The target was a DUF4296 domain-containing protein: MVQRLAVLGLAVLIIAGCKKQEQTKFTPPPDGKVTKELADKYIKAAKALELAIVRHQTYIRDFMRRFKIDSLSQLQDTAFIREHPEVMDAWQRLQRRWKEAEQDAYRRAGLTEDAFNWIGMALTDTINADIREYVQKALTAE

The starting nanobody, numbered sequentially like the target, was: QVQLVESGGGLVQAEGSLRLSCLVSGDIIILYLMGWYRQAPGKQREFVARITYTNIPDYADSVRGRFTISKDNSKKTLYLQMGSLQPEDTAVYYCRLEYDDDYWGQGTQVTVSS

Predicted structure:
């Protein structure tokens, strides 16, 4: 009974771990070229990130209104933070929400963060000029 | 406190290359729109290049094809690769972040000798 429950518990953990393993380590192509497959994934992630950024800007405005904050630099004021621990708790929750949205954008596009960042930098290389134009047209079109 | 710190400036000969870096430190969430600006002695500060969070660049005509802007969001670092440098590129180069406010670095000197 106990051993069978332990085995079932391990199987459940393995299934959950498999979801995380779908975000496997990225190895850059050795020739430095951005394939159309990588470019299409990049476009999908980038579009999702732009929407997430717009939503997050709304959350920041609402946070600042709720706590009567005129500038985010007030979050660096130790006297203010000491007097208002609830503000820092809310801010940290906002930062976690952003991080989750960012990671979800990569995951839904089939990319890791490392892959997204590599592609963005690789697109600046002259070897990738044609695929860069393809990506830029896709991200500036409606 | 948000701080932008430029590095990589210096003295270089014409046709040479430099790479500028700008490290963003502090509790800012999103490097939404970052850019490089420059100011030569006796001149107005002018736009050089900017890049969006999703790495879409835009360049001033005077540097297009010679300079390359890039960014690594996970390292909170903006880059400017400057090639084919000319004496007229001599200026203090400033890093800028635009999000909920405008943030500027202190600048790094680039000097191109003939």
């Amino acid at each position: 009974m106990v051993q069978r429950l332990a085995v079932l518990g391990l199987a459940v953990l393995i299934i959950a771990g498999c979801k995380k393993q779908e975000q496997t380590k990225f190895t850059p192509p050795p020739d430095g070229k951005v394939t159309k497959e990588l470019a299409d994934k990049y476009i999908k992630a980038a579009k999702a990130l732009e929407l997430a950024i717009v939503r997050h800007q709304t959350y920041i405005r609402d946070f600042m209104r709720r706590f009567k904050i005129d500038s985010l630099s007030q979050l660096q004021d130790t006297a203010f933070i000491r007097e208002h621990p609830e503000v820092m708790d809310a801010w940290q929750r906002l930062q976690r929400r952003w991080k989750e949205a960012e990671q979800d954008a990569y995951r839904r596009a089939g990319l890791t963060e490392d892959a997204f960042n590599w592609i963005g930098m690789a697109l600046t290389d002259t070897i990738n000029a044609d695929i860069r134009e393809y990506v830029q047209k896709a991200l500036t079109a409606e | 406190q948000v701080q932008l710190v430029e590095s990589g400036g210096g003295l270089v000969q014409a046709e040479g290359s430099l790479r500028l870096s700008c490290l963003v430190s502090g509790d800012i969430i999103i490097l939404y729109l970052m850019g490089w600006y420059r100011q030569a002695p006796g001149k107005q500060r002018e736009f050089v290049a900017r890049i969006t969070y999703t790495n879409i660049p835009d360049y001033a005509d005077s540097v297009r094809g010679r300079f390359t802007i890039s960014k690594d969001n996970s390292k909170k670092t903006l880059y400017l690769q400057m090639g084919s440098l000319q004496p007229e590129d001599t200026a203090v180069y400033y890093c800028r972040l635009e999000y909920d406010d405008d943030y500027w670095g202190q600048g790094t000197q680039v000097t191109v000798s003939s």

All structures and outcomes here were predicted by computation, and none was checked by experiment.

## Design 1: CDR2

With Y53F and I56F in the starting nanobody, predicted affinity fell sharply. In the parent, Tyr53 lay against the target's Leu49, Ile53 and Trp98 and hydrogen-bonded to Glu102, while Ile56 rested on target Leu139. Phenylalanine removed the hydroxyl at one site and added bulk at the other. The variant could not be placed reliably, so the cause stayed uncertain.

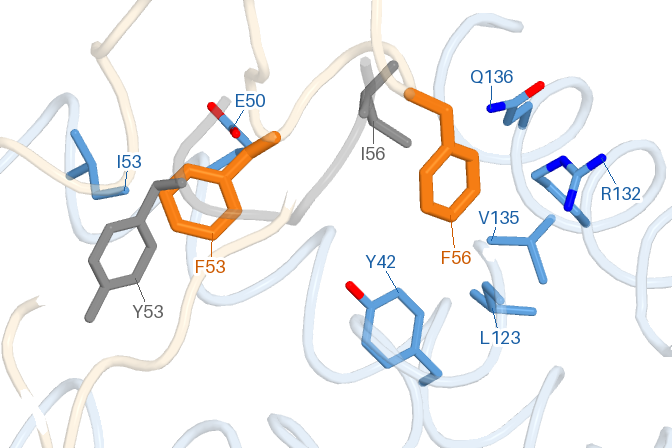
Y53F and I56F laid onto the parent's pose near target Tyr42, Glu50, Ile53 and Gln136, with old side chains gray, new ones orange and target residues blue. These views use one predicted model apiece and draw its polar contacts as dashes; the discussion ignores those that don't recur across predictions.

## Design 2: CDR1 and CDR3

I30T and D100E left predicted affinity about level, and the parent was kept. The smaller Thr30 still touched target Trp98 but lost His56. Glu100, a carbon longer than aspartate, traded target Leu72 for Ile60 and a salt bridge to Arg61, and binder Asp101 gained a hydrogen bond to target Ser71. A loss in CDR1 may have cancelled a gain in CDR3.

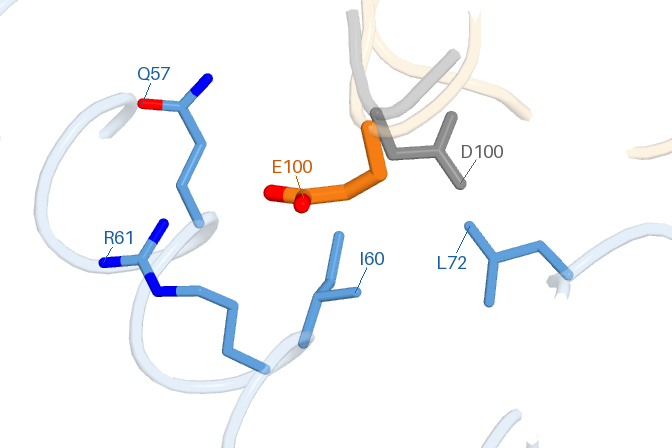
D100E beside target Gln57, Ile60, Arg61 and Leu72.

## Design 3: CDR1 and CDR2

D27T with Y53H came out far behind in the prediction. Thr27 turned a marginal contact with target Gln95 into a hydrogen bond, but His53 kept only target Ile53, giving up Leu49, Trp98 and Glu102. The nanobody shifted, making new CDR1 contacts while its Ile30 left target His56 and its Tyr32 left target Ile53. Histidine was probably too short and polar to stand in for tyrosine.

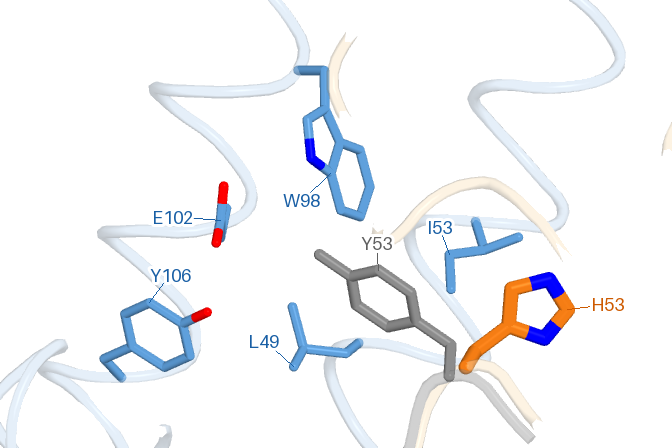
Y53H among target Leu49, Ile53, Trp98 and Glu102.

## Design 4: CDR1 and CDR2

The calculation strongly disfavored Y32F with Y53L. Both binder tyrosines had leaned on target Ile53, and the swaps stripped their hydroxyls, including the one suited to bonding with target Glu102. No dependable binding geometry emerged to show which change mattered more.

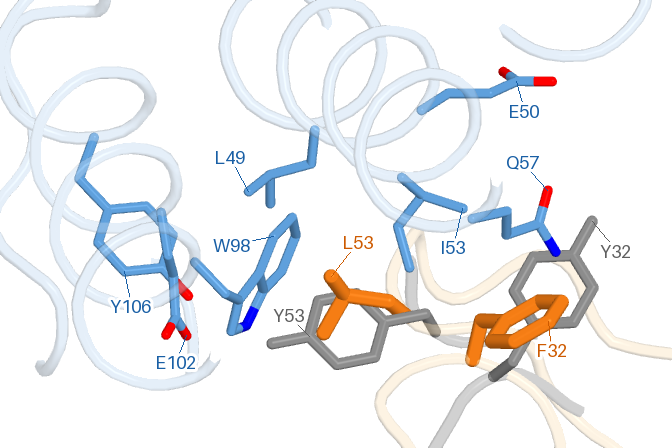
Y53L and Y32F around target Leu49, Ile53, Trp98 and Glu102.

## Design 5: CDR2

Predicted affinity was lower with Y53L and P57I. Leu53 still met target Ile53 and Trp98, but lost Leu49 and the bond to Glu102. Ile57 made a backbone hydrogen bond to target Gln136, which proline had only grazed. Binder Ile56 also reached target Thr140, and binder Tyr99 bonded to target His56. These gains apparently did not make up for losing the tyrosine.

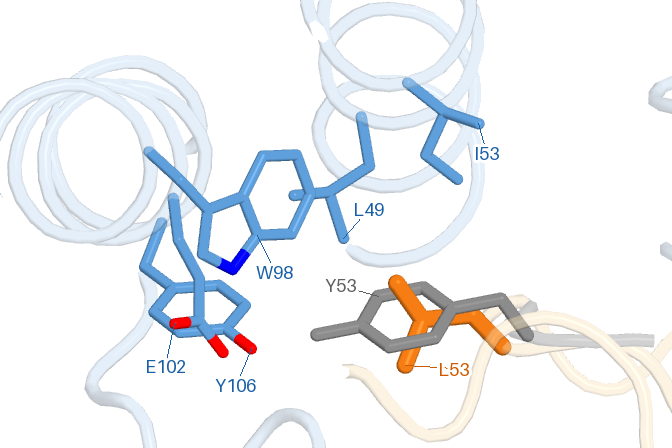
Y53L facing target Leu49, Ile53, Trp98 and Glu102.

## Design 6: CDR2 and CDR3

I56F and Y99L were predicted to weaken binding greatly. The first put a ring where isoleucine had met target Leu139, and the second removed the ring that had covered target Ile60. Crowding at one site or thinner coverage at the other was plausible, but the modelled complex was too uncertain to tell.

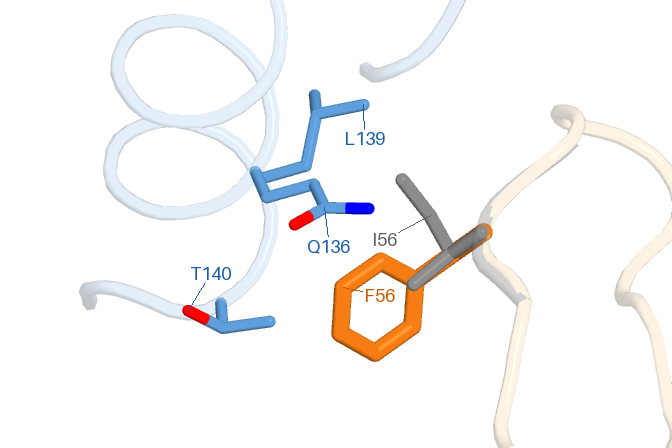
I56F laid onto the parent's pose beside target Gln136, Leu139 and Thr140.

## Design 7: CDR2 and CDR3

Predicted affinity rose with P57Y and D100E, and this design became the parent. Where proline had offered little, Tyr57 lay along target Arg132 and Gln136 and hydrogen-bonded to both, also engaging Gln136 through its backbone. Glu100 kept target Leu72 and added Ile60 and the Arg61 salt bridge, with binder Asp101 again bonding to target Ser71.

The binder's framework residues Ser70 and Tyr79 picked up target Thr124 and Met121, respectively, while its Asn55 left target Gly120. Both swaps plausibly helped by reaching farther, though neither was tested alone.

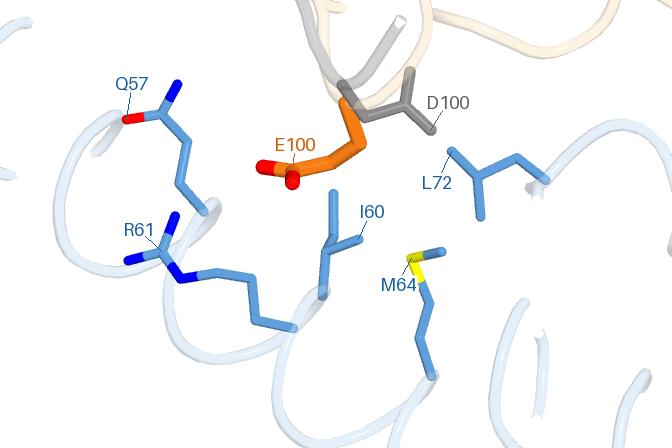
D100E with target Gln57, Ile60, Arg61 and Leu72.

## Design 8: CDR2

T54L and I56Y sent predicted affinity steeply down. Thr54 had nestled against target Ala46, Leu49 and Glu50, hydrogen-bonding to Glu50 and, through its backbone, to Tyr42. Leucine had no hydroxyl to offer, and tyrosine was much bulkier than the Ile56 beside target Leu139. Either could have upset the loop, but no trustworthy pose was found.

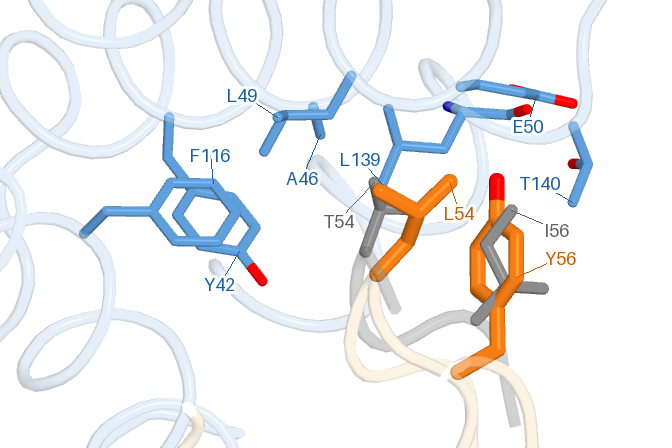
T54L and I56Y near target Tyr42, Ala46, Leu49, Glu50 and Leu139.

## Design 9: CDR1 and CDR2

Y32Q with Y53Q finished well behind the parent in the prediction. Glutamine could still form hydrogen bonds, but lacked the broad rings that had covered target Ile53 and, from binder position 53, Leu49 and Trp98. Polarity alone seemed insufficient, although the variant's placement was too doubtful to confirm this.

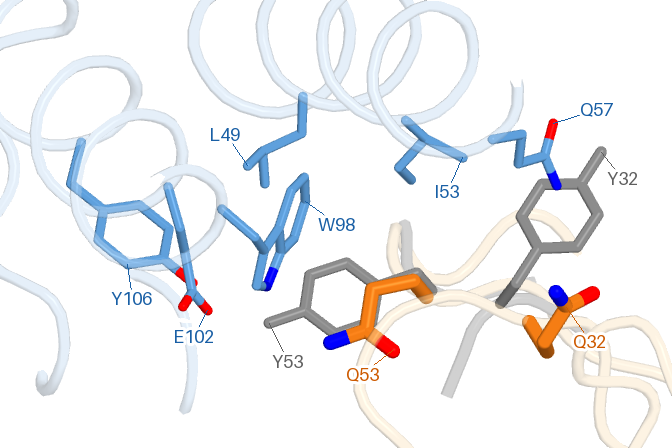
Y53Q and Y32Q by target Leu49, Ile53, Trp98 and Glu102.

## Design 10: CDR2 and CDR3

Predicted affinity was much lower with Y53L and the reversion E100D. Leu53 again held target Ile53 and Trp98 without Leu49 or Glu102. The shorter Asp100 touched target Ile60 but lost Leu72 and the Arg61 salt bridge. Losing polar partners in both loops probably outweighed gains elsewhere, such as a hydrogen bond from binder Asn73 to target Asn117.

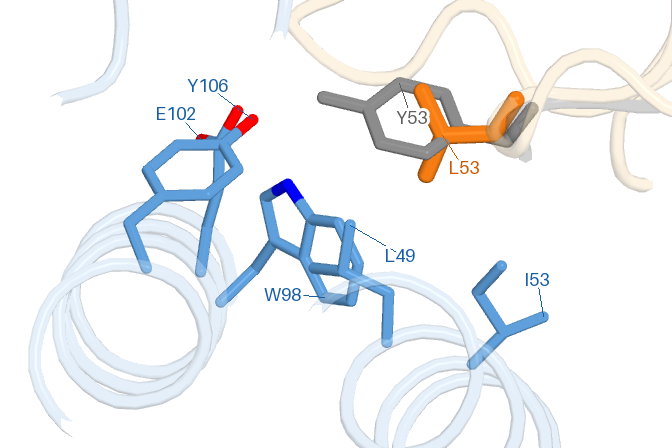
Y53L alongside target Leu49, Ile53, Trp98 and Glu102.

## Design 11: CDR2

N55K and I56V were heavily disfavored by the calculation. Asn55 had hydrogen-bonded to target Tyr42, whereas the long, charged lysine only brushed it and nearby residues. Val56 still reached target Leu139, but binder Tyr57 lost its backbone bond to target Gln136, and binder Ser70 left target Thr124. The pair appeared to loosen the seating of CDR2.

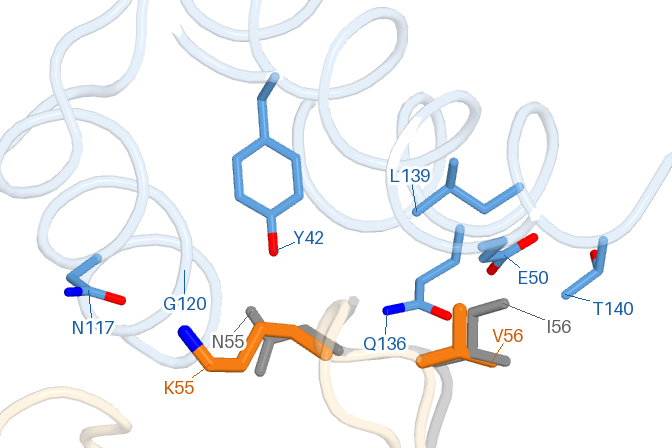
N55K and I56V near target Tyr42, Asn117, Gly120, Gln136 and Leu139.

## Design 12: CDR1 and CDR2

I29G with T54L brought a large fall in predicted affinity. Ile29 had no stable partner in this parent, and glycine gained a backbone bond to target Trp98. Leu54 preserved threonine's contacts with target Tyr42, Ala46, Leu49 and Glu50, except for the hydrogen bond to Glu50. That loss or a floppier CDR1 may have contributed, but the contacts did not explain so large a drop.

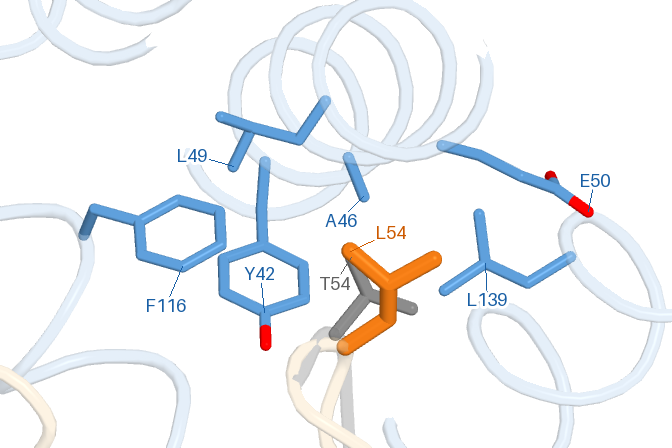
T54L against target Tyr42, Ala46, Leu49 and Glu50.

## Design 13: CDR2 and CDR3

The pairing of T54L and Y103L was predicted to weaken binding severely, and gave no credible complex. Binder Tyr103 had only skimmed target Leu72, so suspicion fell on leucine replacing the small, polar Thr54 beside target Glu50. A role for Tyr103 in supporting CDR3 could not be excluded.

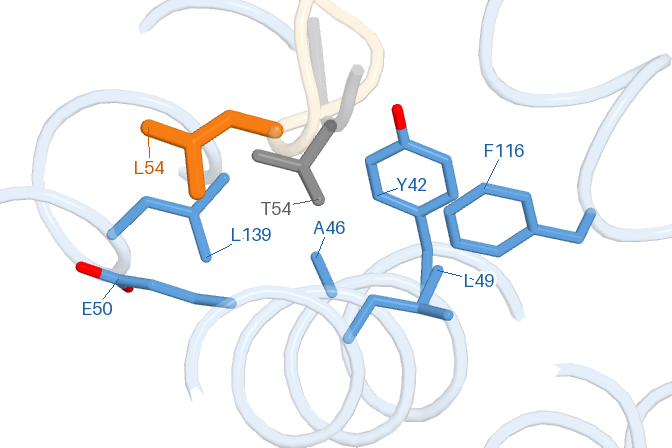
T54L in the vicinity of target Tyr42, Ala46, Leu49 and Glu50.

## Design 14: CDR1 and CDR3

I29V with Y99W came out ahead in the prediction, and both swaps passed into the new parent. Tyr99 had touched target Ile60 and Leu72. Tryptophan left Leu72 and spread its larger ring along the target helix bearing Ile53, His56, Gln57 and Ile60. This wider coverage was the likelier source of the gain, since neither residue at binder position 29 held a lasting contact, though an indirect effect of valine remained possible.

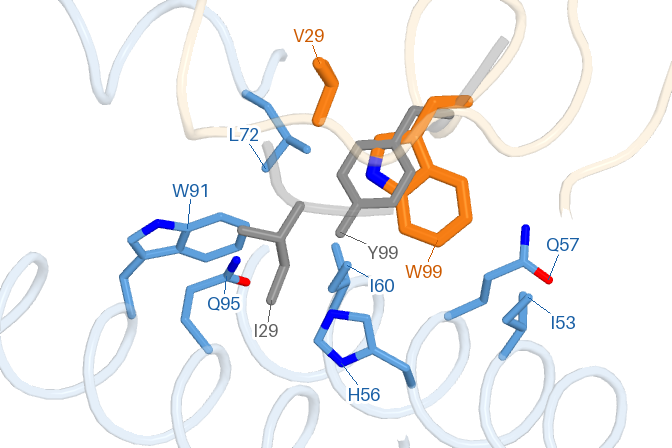
Y99W and I29V with target Ile53, His56, Gln57, Ile60 and Trp91.

## Design 15: CDR2 and CDR3

Predicted affinity fell a long way with Y53P and E100D. Pro53 retained target Ile53 but lost Trp98 and Glu102, and may also have distorted the loop. Asp100 stayed with target Leu72, bonding to its backbone, but gave up Gln57, Ile60 and the Arg61 salt bridge. The whole binder moved, taking its Trp99 off target Ile53 and its Thr54 off target Ala46.

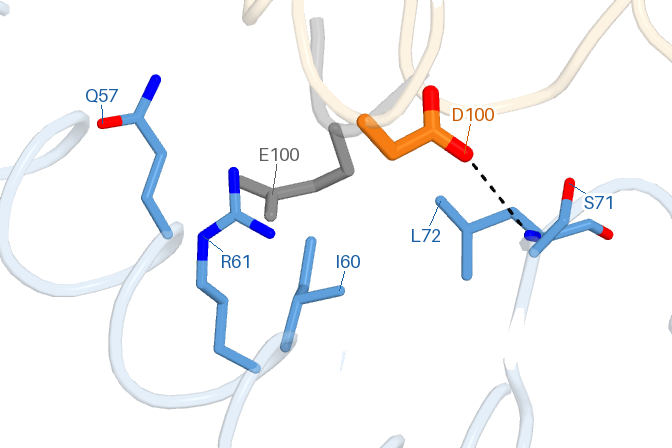
E100D near target Gln57, Ile60, Arg61 and Leu72.

## Design 16: CDR2 and CDR3

With T54Y and D101G, predicted affinity was lower than the parent's. Thr54 had touched target Ala46 and Leu49, while tyrosine kept Ala46 and exchanged Leu49 for Glu50 and Ile53. Gly101 lost aspartate's hydrogen bonds to target Ser71 and the Leu72 backbone. The ring evidently found room, so the cost may have come from its altered fit, the released CDR3 bonds, or both.

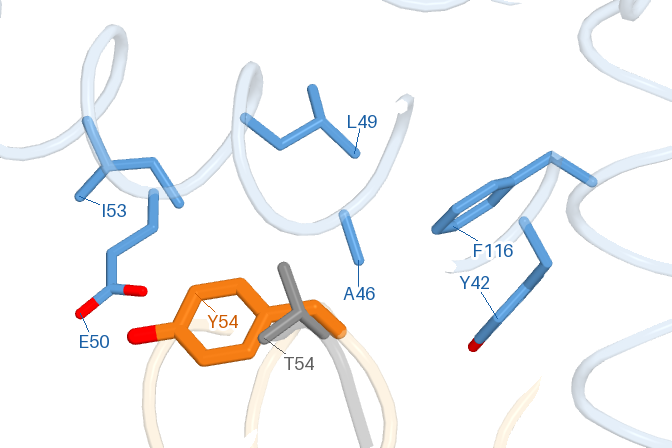
T54Y among target Ala46, Leu49, Glu50 and Ile53.

## The resulting nanobody

Design 14 was the best overall, carrying I29V, P57Y, Y99W and D100E. Its predicted affinity was higher than the starting nanobody's, and its interface was modelled with moderate confidence.

Its sequence was: QVQLVESGGGLVQAEGSLRLSCLVSGDIVILYLMGWYRQAPGKQREFVARITYTNIYDYADSVRGRFTISKDNSKKTLYLQMGSLQPEDTAVYYCRLEWEDDYWGQGTQVTVSS

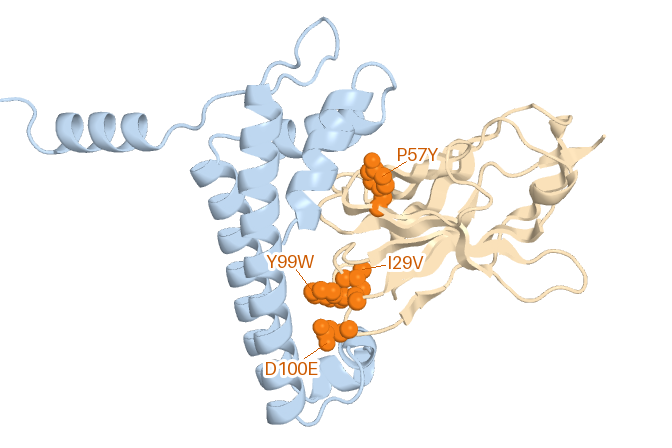
The whole final complex, with the target pale blue, the binder pale orange and side chains that differ from the start as orange spheres.

## What this target wants

The predictions favored broad nonpolar coverage around target Ile53 and Trp98, supplied by binder Ile30, Tyr32 and Tyr53, with the last also bonding to target Glu102. Every design replacing Tyr53 fell behind, although each carried a second swap.

In the rest of CDR2, the calculation preferred a small threonine at 54 against target Ala46 and Leu49, asparagine at 55 to bond with Tyr42, and isoleucine at 56 against Leu139. Tyrosine at 57 suited target Arg132 and Gln136 by combining a flat surface with hydrogen bonding.

In CDR3, it favored tryptophan at 99 across the target helix from Ile53 to Ile60, glutamate at 100 to reach Arg61, and aspartate at 101 for Ser71 and the Leu72 backbone.

With the caveat that all swaps came in pairs, the predictions argued against replacing Tyr53, enlarging Thr54, putting lysine at 55 or a ring at 56, and shortening Glu100. They favored leaving binder positions 53 to 56 intact and extending its reach at 57, 99 and 100.